Side-chain changes in a minibinder modelled against CheW

The starting design was a 71-residue minibinder that laid three helices against the chemotaxis protein CheW from an unclassified Planctomycetota organism. All structures and all statements about binding here come from computation, with no experimental measurement behind them.

Target sequence: MSSDNSTTTPAVEKLAGKYLTFRIGEEEYGLEILKVREIIGLMDITPVPRTPVSIRGVINLRGRIIPVLNLRVKFEMSAIEDTDETCIIVVETSSDGVANQMGILVDTVSEVLDIVVDELEPTPSFGEGVDSDFILGIAKCKGSVKILLNTERILDTDGLRTLNEAS

Starting binder sequence: SGEEEEYEEDVMEFVKRMPPEKLEELVRNARNFLEQVPEDVTNSIFAYIRLFLKYVIKAYEKLKAEEEEEQ

The predicted pose of the binder on its target:
Amino acid sequence: MSSDNSTTTPAVEKLAGKYLTFRIGEEEYGLEILKVREIIGLMDITPVPRTPVSIRGVINLRGRIIPVLNLRVKFEMSAIEDTDETCIIVVETSSDGVANQMGILVDTVSEVLDIVVDELEPTPSFGEGVDSDFILGIAKCKGSVKILLNTERILDTDGLRTLNEAS
Amino acid sequence: SGEEEEYEEDVMEFVKRMPPEKLEELVRNARNFLEQVPEDVTNSIFAYIRLFLKYVIKAYEKLKAEEEEEQ
Repeated sequence: MSSDNSTTTPAVEKLAGKYLTFRIGEEEYGLEILKVREIIGLMDITPVPRTPVSIRGVINLRGRIIPVLNLRVKFEMSAIEDTDETCIIVVETSSDGVANQMGILVDTVSEVLDIVVDELEPTPSFGEGVDSDFILGIAKCKGSVKILLNTERILDTDGLRTLNEAS
Repeated sequence: SGEEEEYEEDVMEFVKRMPPEKLEELVRNARNFLEQVPEDVTNSIFAYIRLFLKYVIKAYEKLKAEEEEEQ
């Protein structure tokens, strides 16, 4: 029977590292810093017709068209008006092997934290009623809980409708 | 297809409402986007934006052709 000191799964150990933390509502979240390209304030967002409401639109960032996801809407929170603290976190996705950038609209950005294994817990299994598909895990540090997000999962929208779907 | 025609009309309305300077910029950036993001991209958001931008360019070219015919 293997009884070395390790009861932690390898997935939890791989979550340790640096995270950009930010707030949506009263909750704090974290994104892997290696996925973050830059943080910008609000700029003109061009709405795109017939997108899901969670897609705020597109921005032109130095000649690149970048879709902007509204995390409040994706998390089914009440919409709020933008403030001078509202930010767009530009992240890079590597799905499909093409480096594509996407913006994530958040209420405010906090700080970069170095999260260690002792501070991490795996995502609890809640069953139905809580969609944890986009949660990597939970960190308890600096006296608060931070919800660590899977960047690729939060950027993938279920139910996005295109012109080729029949009504 | 009826849905394709409705979408094309929606995109044309969008394009007609844009200020001309912003439309020119969007079209340039749309062409760059289409070169960088492949037609077979599997991420649904990027696939949808790619499709939207193809229709933006198509609408823009129709408007430019109509302007030349009116001369």

The binder's first helix lay along the target loop bearing Thr46 and Arg50, and its second crossed target Asn60, Gly63 and Ile65. The third rested on a largely nonpolar surface including target Val48, Ile55, Val58, Pro67 and Met102. Each trial made two changes to the working design, the best found up to that point, and was compared with it. Because changes came in pairs, the explanations offered are inferences.

The first trial changed binder Asp10, which formed a salt bridge with target Arg50, to Gln, and Asn32, which grazed target Gly63, to Leu. Predicted binding was essentially unchanged, and neither change was kept. Gln10 hydrogen-bonded to and packed against Arg50, perhaps compensating for the lost charge, while Leu32 stayed peripheral.

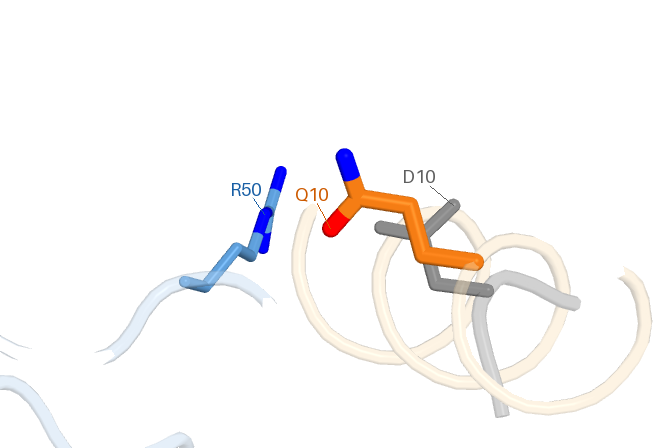
Binder Asp10 to Gln beside target Arg50, with the old side chain gray, the new one orange and target residues blue. Only one of the repeated predictions is pictured each time, with dashes for its possible hydrogen bonds; some don't hold up in repeat predictions, and the text doesn't count them.

Trial 2 changed binder Glu4, which had no stable target contact, to Leu, and Ala30, which brushed target Ile65, to Leu. The calculation disfavored the pair. Leu4 only skimmed target Leu163 and Leu30 found no lasting partner, so the added nonpolar surface apparently gained little burial.

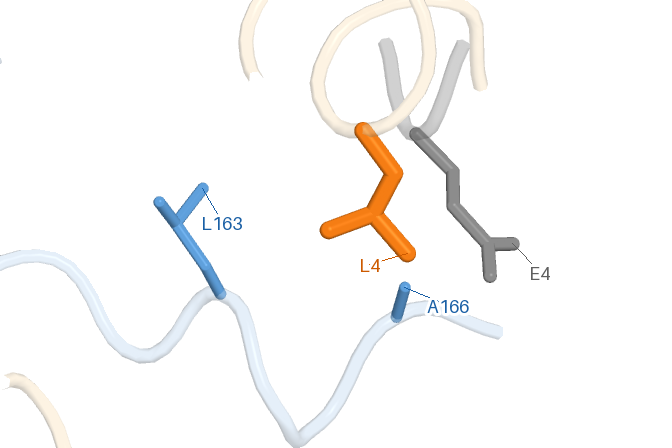
Binder Glu4 to Leu, with target Leu163 and Ala166.

In trial 3, binder Val41, at the edge of target Asp96, became Lys, and Ile45, seated against target Ile55, Pro67, Met102 and Thr157, became Trp. This was predicted to destabilize the complex severely. No reliable binding arrangement emerged, leaving the new contacts unknown, although tryptophan may have been too bulky for the site.

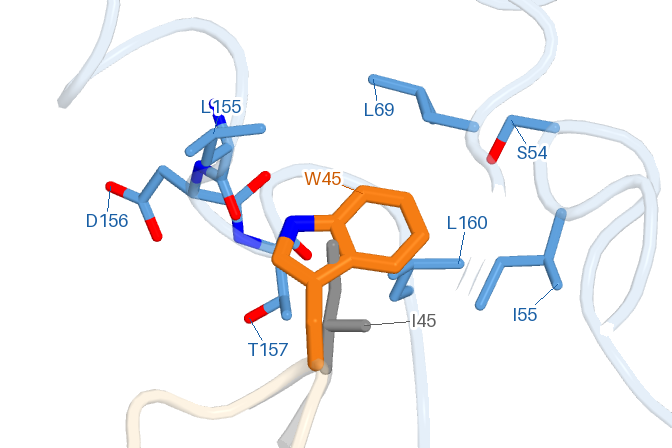
Binder Ile45 to Trp, with target residues including Ile55, Leu69, Thr157 and Leu160.

Trial 4 changed binder Glu25, hydrogen-bonded to target Asn60, to Gln, and Ala30, near target Ile65, to Asn. Affinity was expected to fall sharply. The binder could not be placed with confidence, so contacts offered no explanation. Both replacements of Ala30 were larger, which tentatively suggested limited room there.

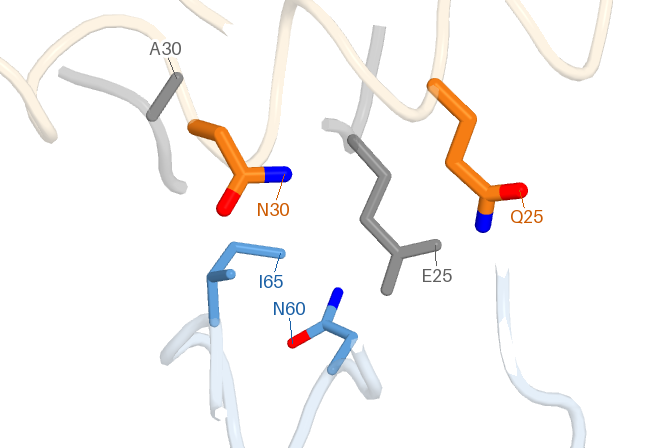
Binder Glu25 to Gln and Ala30 to Asn, with target Asn60 and Ile65.

Trial 5 changed binder Glu4, clear of the target, to Pro, and Gln36, lightly touching target Val98, to Asn. These changes were predicted to weaken binding. Neither new residue held a target contact, and the interface gave no clear reason, though both residues suit helices less well than those they replaced.

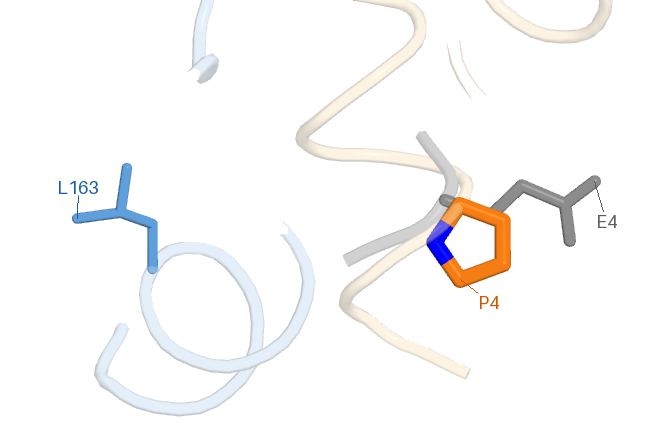
Binder Glu4 to Pro, with target Leu163.

In trial 6, binder Asp10, paired with target Arg50, became Tyr, and Asn29, which hydrogen-bonded to target Asn60 and packed against Gly63 and Ile65, became Met. Binding was predicted to diminish. Tyr10 lay against target Pro49 and Arg50, and Met29 against the same partners as the asparagine. Extra packing seemingly failed to repay the loss of a salt bridge and a hydrogen bond together.

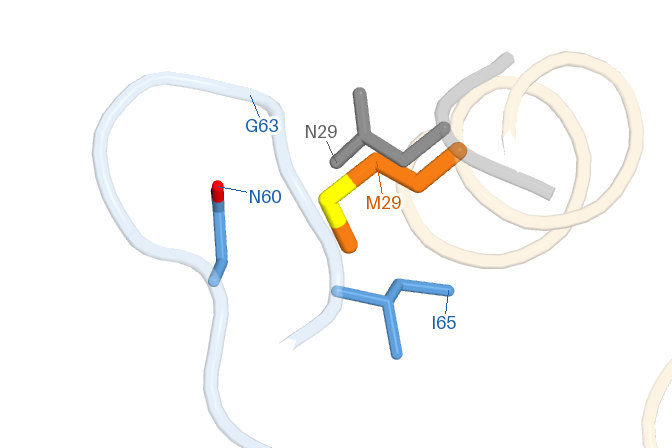
Binder Asn29 to Met, with target Asn60, Gly63 and Ile65.

Trial 7 changed binder Asp10, the partner of target Arg50, to Glu, and Phe46, resting on target Pro67, Asn100 and Met102, to Met. The pair was predicted to strengthen binding and entered the working design. Glu10 kept the salt bridge and also packed against target Pro49 and Arg50, plausibly through its extra methylene. The flexible Met46 retained the phenylalanine's partners.

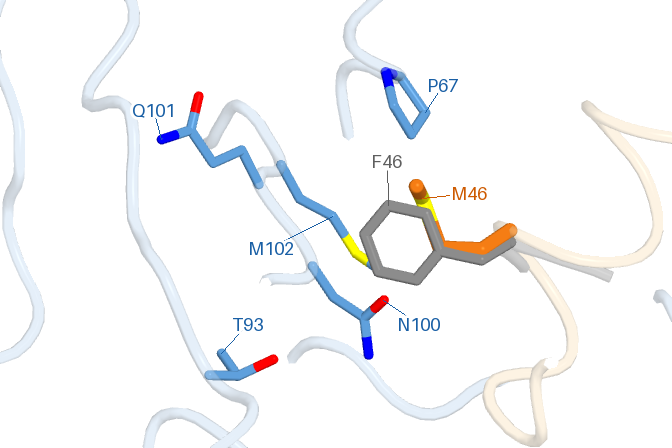
Binder Phe46 to Met, with target residues including Pro67, Asn100 and Met102.

Trial 8 changed binder Asn29, hydrogen-bonded to target Asn60, to Ala, and Ile45, nestled among target Ile55, Pro67, Met102, Thr157 and Leu160, to Leu. The calculation favored this variant, and both changes were carried forward. Ala29 still packed against target Gly63 and Ile65, and the hydrogen bonds from binder positions 25 and 29 to Asn60 appeared dispensable. Leu45 kept the isoleucine's neighbors, while its backbone and binder Ser44 gained hydrogen bonds to Thr157. Leucine's different branching may have let the helix settle better.

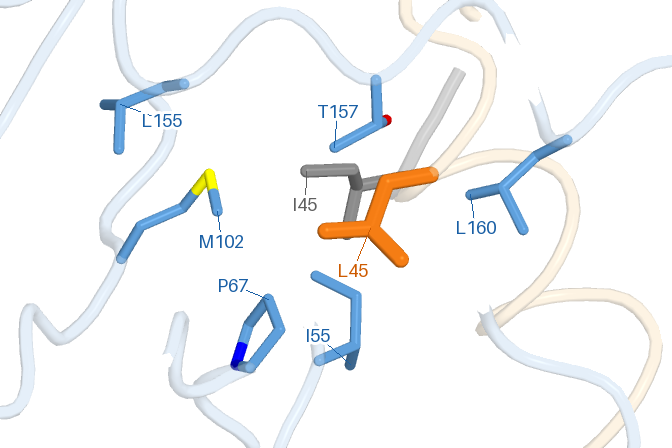
Binder Ile45 to Leu, with target residues including Ile55, Pro67, Thr157 and Leu160.

In trial 9, binder Ser44, hydrogen-bonded to target Thr157, became Gly, and Leu45, in the pocket between target Ile55 and Leu160, became Tyr. This was expected to reduce affinity. Tyr45 reached target Leu69 and Leu155 and hydrogen-bonded to Lys74, but left Pro67. Both positions lost their hydrogen bonds to Thr157, and glycine may also have loosened the helix.

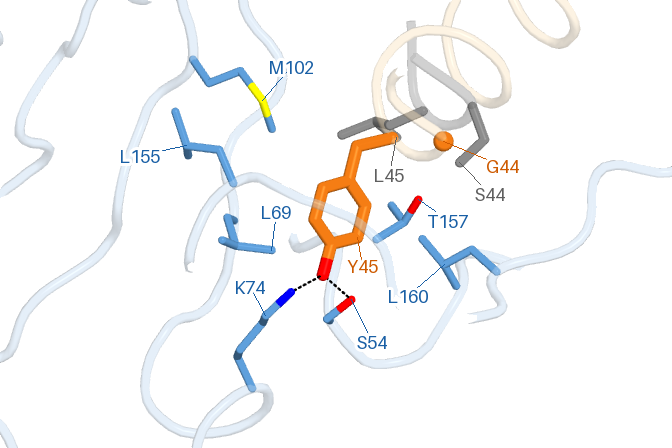
Binder Ser44 to Gly and Leu45 to Tyr, with target residues including Leu69, Lys74 and Thr157.

Trial 10 changed binder Phe14, lying on target Thr46, to Tyr, and Leu53, lying on target Ile65, to Ile. The complex was predicted to be less stable. Both contacts persisted and Tyr14 added target Pro47, but binder Ser44 lost a hydrogen bond to target Thr157. These small differences did not clearly explain the result.

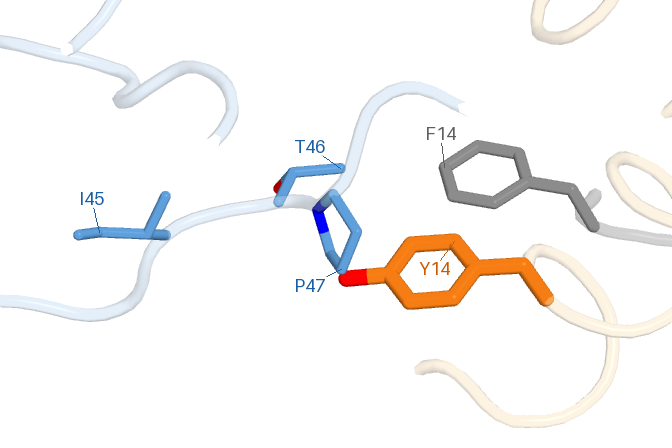
Binder Phe14 to Tyr, with target Ile45, Thr46 and Pro47.

Trial 11 changed binder Pro38, packed against target Val98, to Tyr, and Met46, against target Pro67 and Asn100, to Ser. Weaker binding was predicted. Tyr38 made no lasting target contact and Ser46 merely grazed Asn100, so lost packing at both sites was the likely cost.

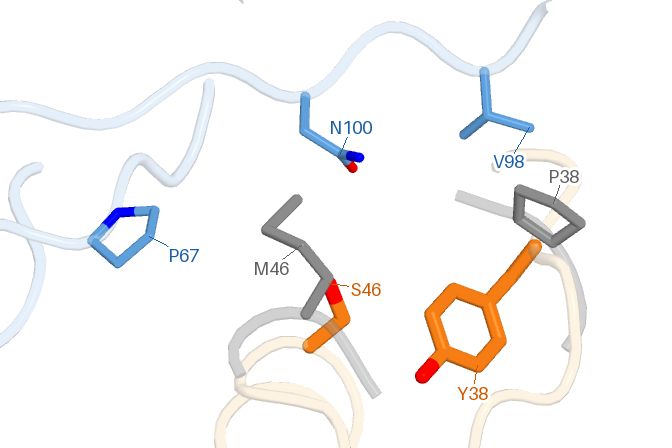
Binder Pro38 to Tyr and Met46 to Ser, with target Pro67, Val98 and Asn100.

In trial 12, binder Ser1, away from the interface, became Pro, and Phe52, covering target Val48 and Pro49, became Glu. The calculation strongly disfavored the variant. The binder shifted, and Glu52 lay against target Arg50 without a salt bridge, while Pro1 remained free. A carboxylate was probably a poor substitute for a ring on this nonpolar patch.

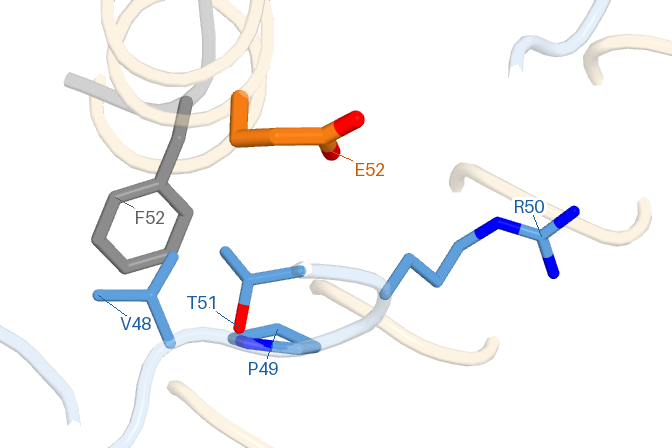
Binder Phe52 to Glu, with target Val48, Pro49, Arg50 and Thr51.

Trial 13 changed binder Phe14, on target Thr46, to Gln, and Tyr48 to Leu. The tyrosine had touched target Val48, Thr51 and Leu163 and hydrogen-bonded to the Pro49 backbone. The pair was predicted to boost binding and joined the working design. Gln14 hydrogen-bonded to the backbone of target Pro47, while Leu48 packed only against Thr51. Binder Tyr7 gained contact with target Pro49, and the Glu25 backbone bonded to target Asn60. Removing two rings may have let the binder sit more comfortably against the loop.

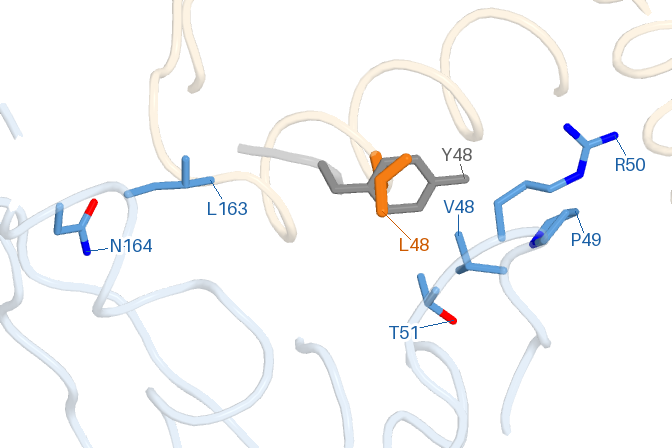
Binder Tyr48 to Leu, with target residues including Val48, Pro49, Thr51 and Leu163.

Trial 14 changed binder Tyr7, against target Pro49 and Arg50, to His, and Phe52, against target Thr46, Val48 and Pro49, to Gln. A large loss of affinity was predicted. His7 hydrogen-bonded to Arg50 and Gln52 touched Val48, Arg50 and Thr51, but the binder moved and Gln14 lost its hydrogen bond. Since a neutral amide fared much as glutamate had, loss of the phenyl ring was the likely common cause.

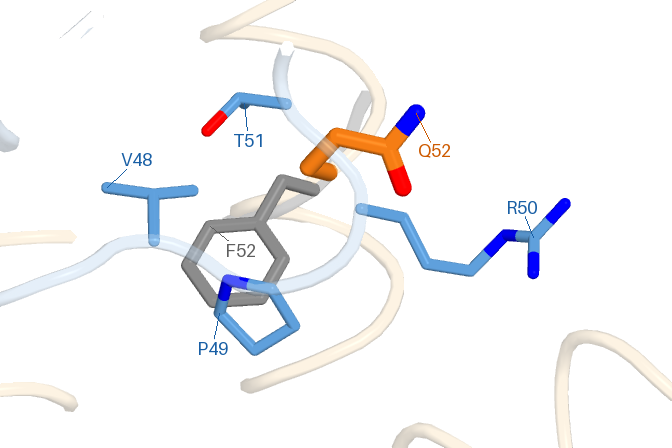
Binder Phe52 to Gln, with the earlier binder superimposed on the new pose, beside target Val48, Pro49, Arg50 and Thr51.

In trial 15, binder Ile49, on target Val58 and Pro67, became Tyr, and Leu53, on target Ile65, became Phe. This was predicted to diminish binding. Both rings kept those partners and Tyr49 added target Val48, but binder Leu45 lost target Ile55. The added bulk may have nudged the third helix out of its seat.

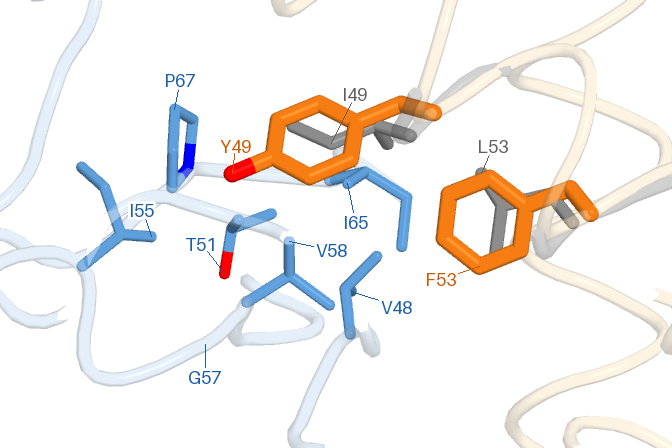
Binder Ile49 to Tyr and Leu53 to Phe, with target residues including Val48, Val58, Ile65 and Pro67.

Trial 16 changed binder Gln14, bonded to the target Pro47 backbone, to Met, and Leu45, touching target Ile55, Pro67 and Leu160, to Ile. The calculation showed no clear preference, and the working design stood. Met14 packed against target Pro49, and Ile45 against target Pro52, Ile55 and Thr157. New packing may have offset the missing hydrogen bond.

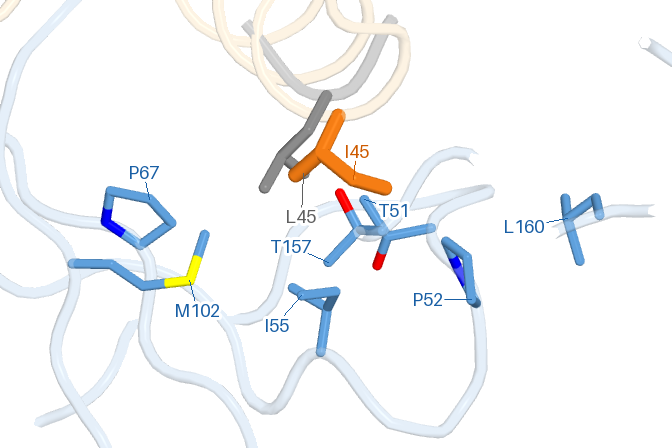
Binder Leu45 to Ile, with target residues including Pro52, Ile55 and Thr157.

Trial 17 changed binder Gln14, the partner of target Pro47, to Leu, and Leu45, against target Ile55, Pro67 and Leu160, to Phe. The changes were expected to reduce affinity. Leu14 touched Pro47 without hydrogen bonding. Phe45 added target Met102 and Thr157, but binder Ile49 moved off Pro67, consistent with an aromatic ring crowding the pocket.

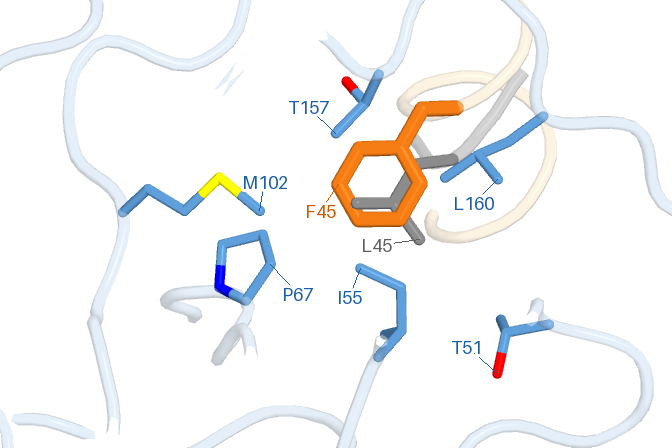
Binder Leu45 to Phe, with target residues including Ile55, Pro67, Met102 and Leu160.

The best design overall came from trial 13. It carried Asp10 to Glu, Phe14 to Gln, Asn29 to Ala, Ile45 to Leu, Phe46 to Met and Tyr48 to Leu. Its interface was modelled with confidence, and it was predicted to bind far more strongly than the starting design.

Final binder sequence: SGEEEEYEEEVMEQVKRMPPEKLEELVRAARNFLEQVPEDVTNSLMALIRLFLKYVIKAYEKLKAEEEEEQ

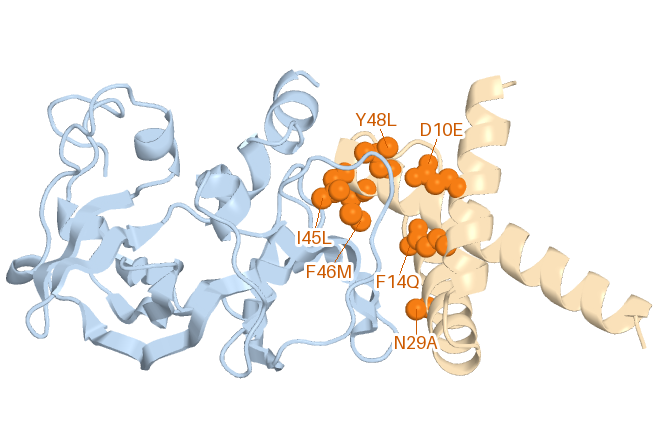
The final complex, with the target pale blue, the binder pale orange and side chains that differ from the start as orange spheres.

The predictions favored a nonpolar third helix with well-fitting side chains. Binder position 45 suited leucine or isoleucine against target Ile55, and every variant with an aromatic residue there was disfavored. Phe52 over target Val48 and Pro49 appeared especially important, as both variants making it polar shifted the binder and sharply weakened predicted binding. Methionine at binder position 46, leucine at 48 and 53, and isoleucine at 49 completed the preferred face.

Elsewhere on the binder, the calculations favored Tyr7 and Glu10 against target Pro49 and Arg50, Gln14 beside the target Pro47 backbone, and small Ala29 and Ala30 with Phe33 near target Ile65. Lys22 retained its salt bridge with target Asp44. Although no change was tested alone, the predictions argued against enlarging the aliphatic residues on the third helix, replacing nonpolar packing with polar groups, or adding hydrophobic side chains where the target could not bury them.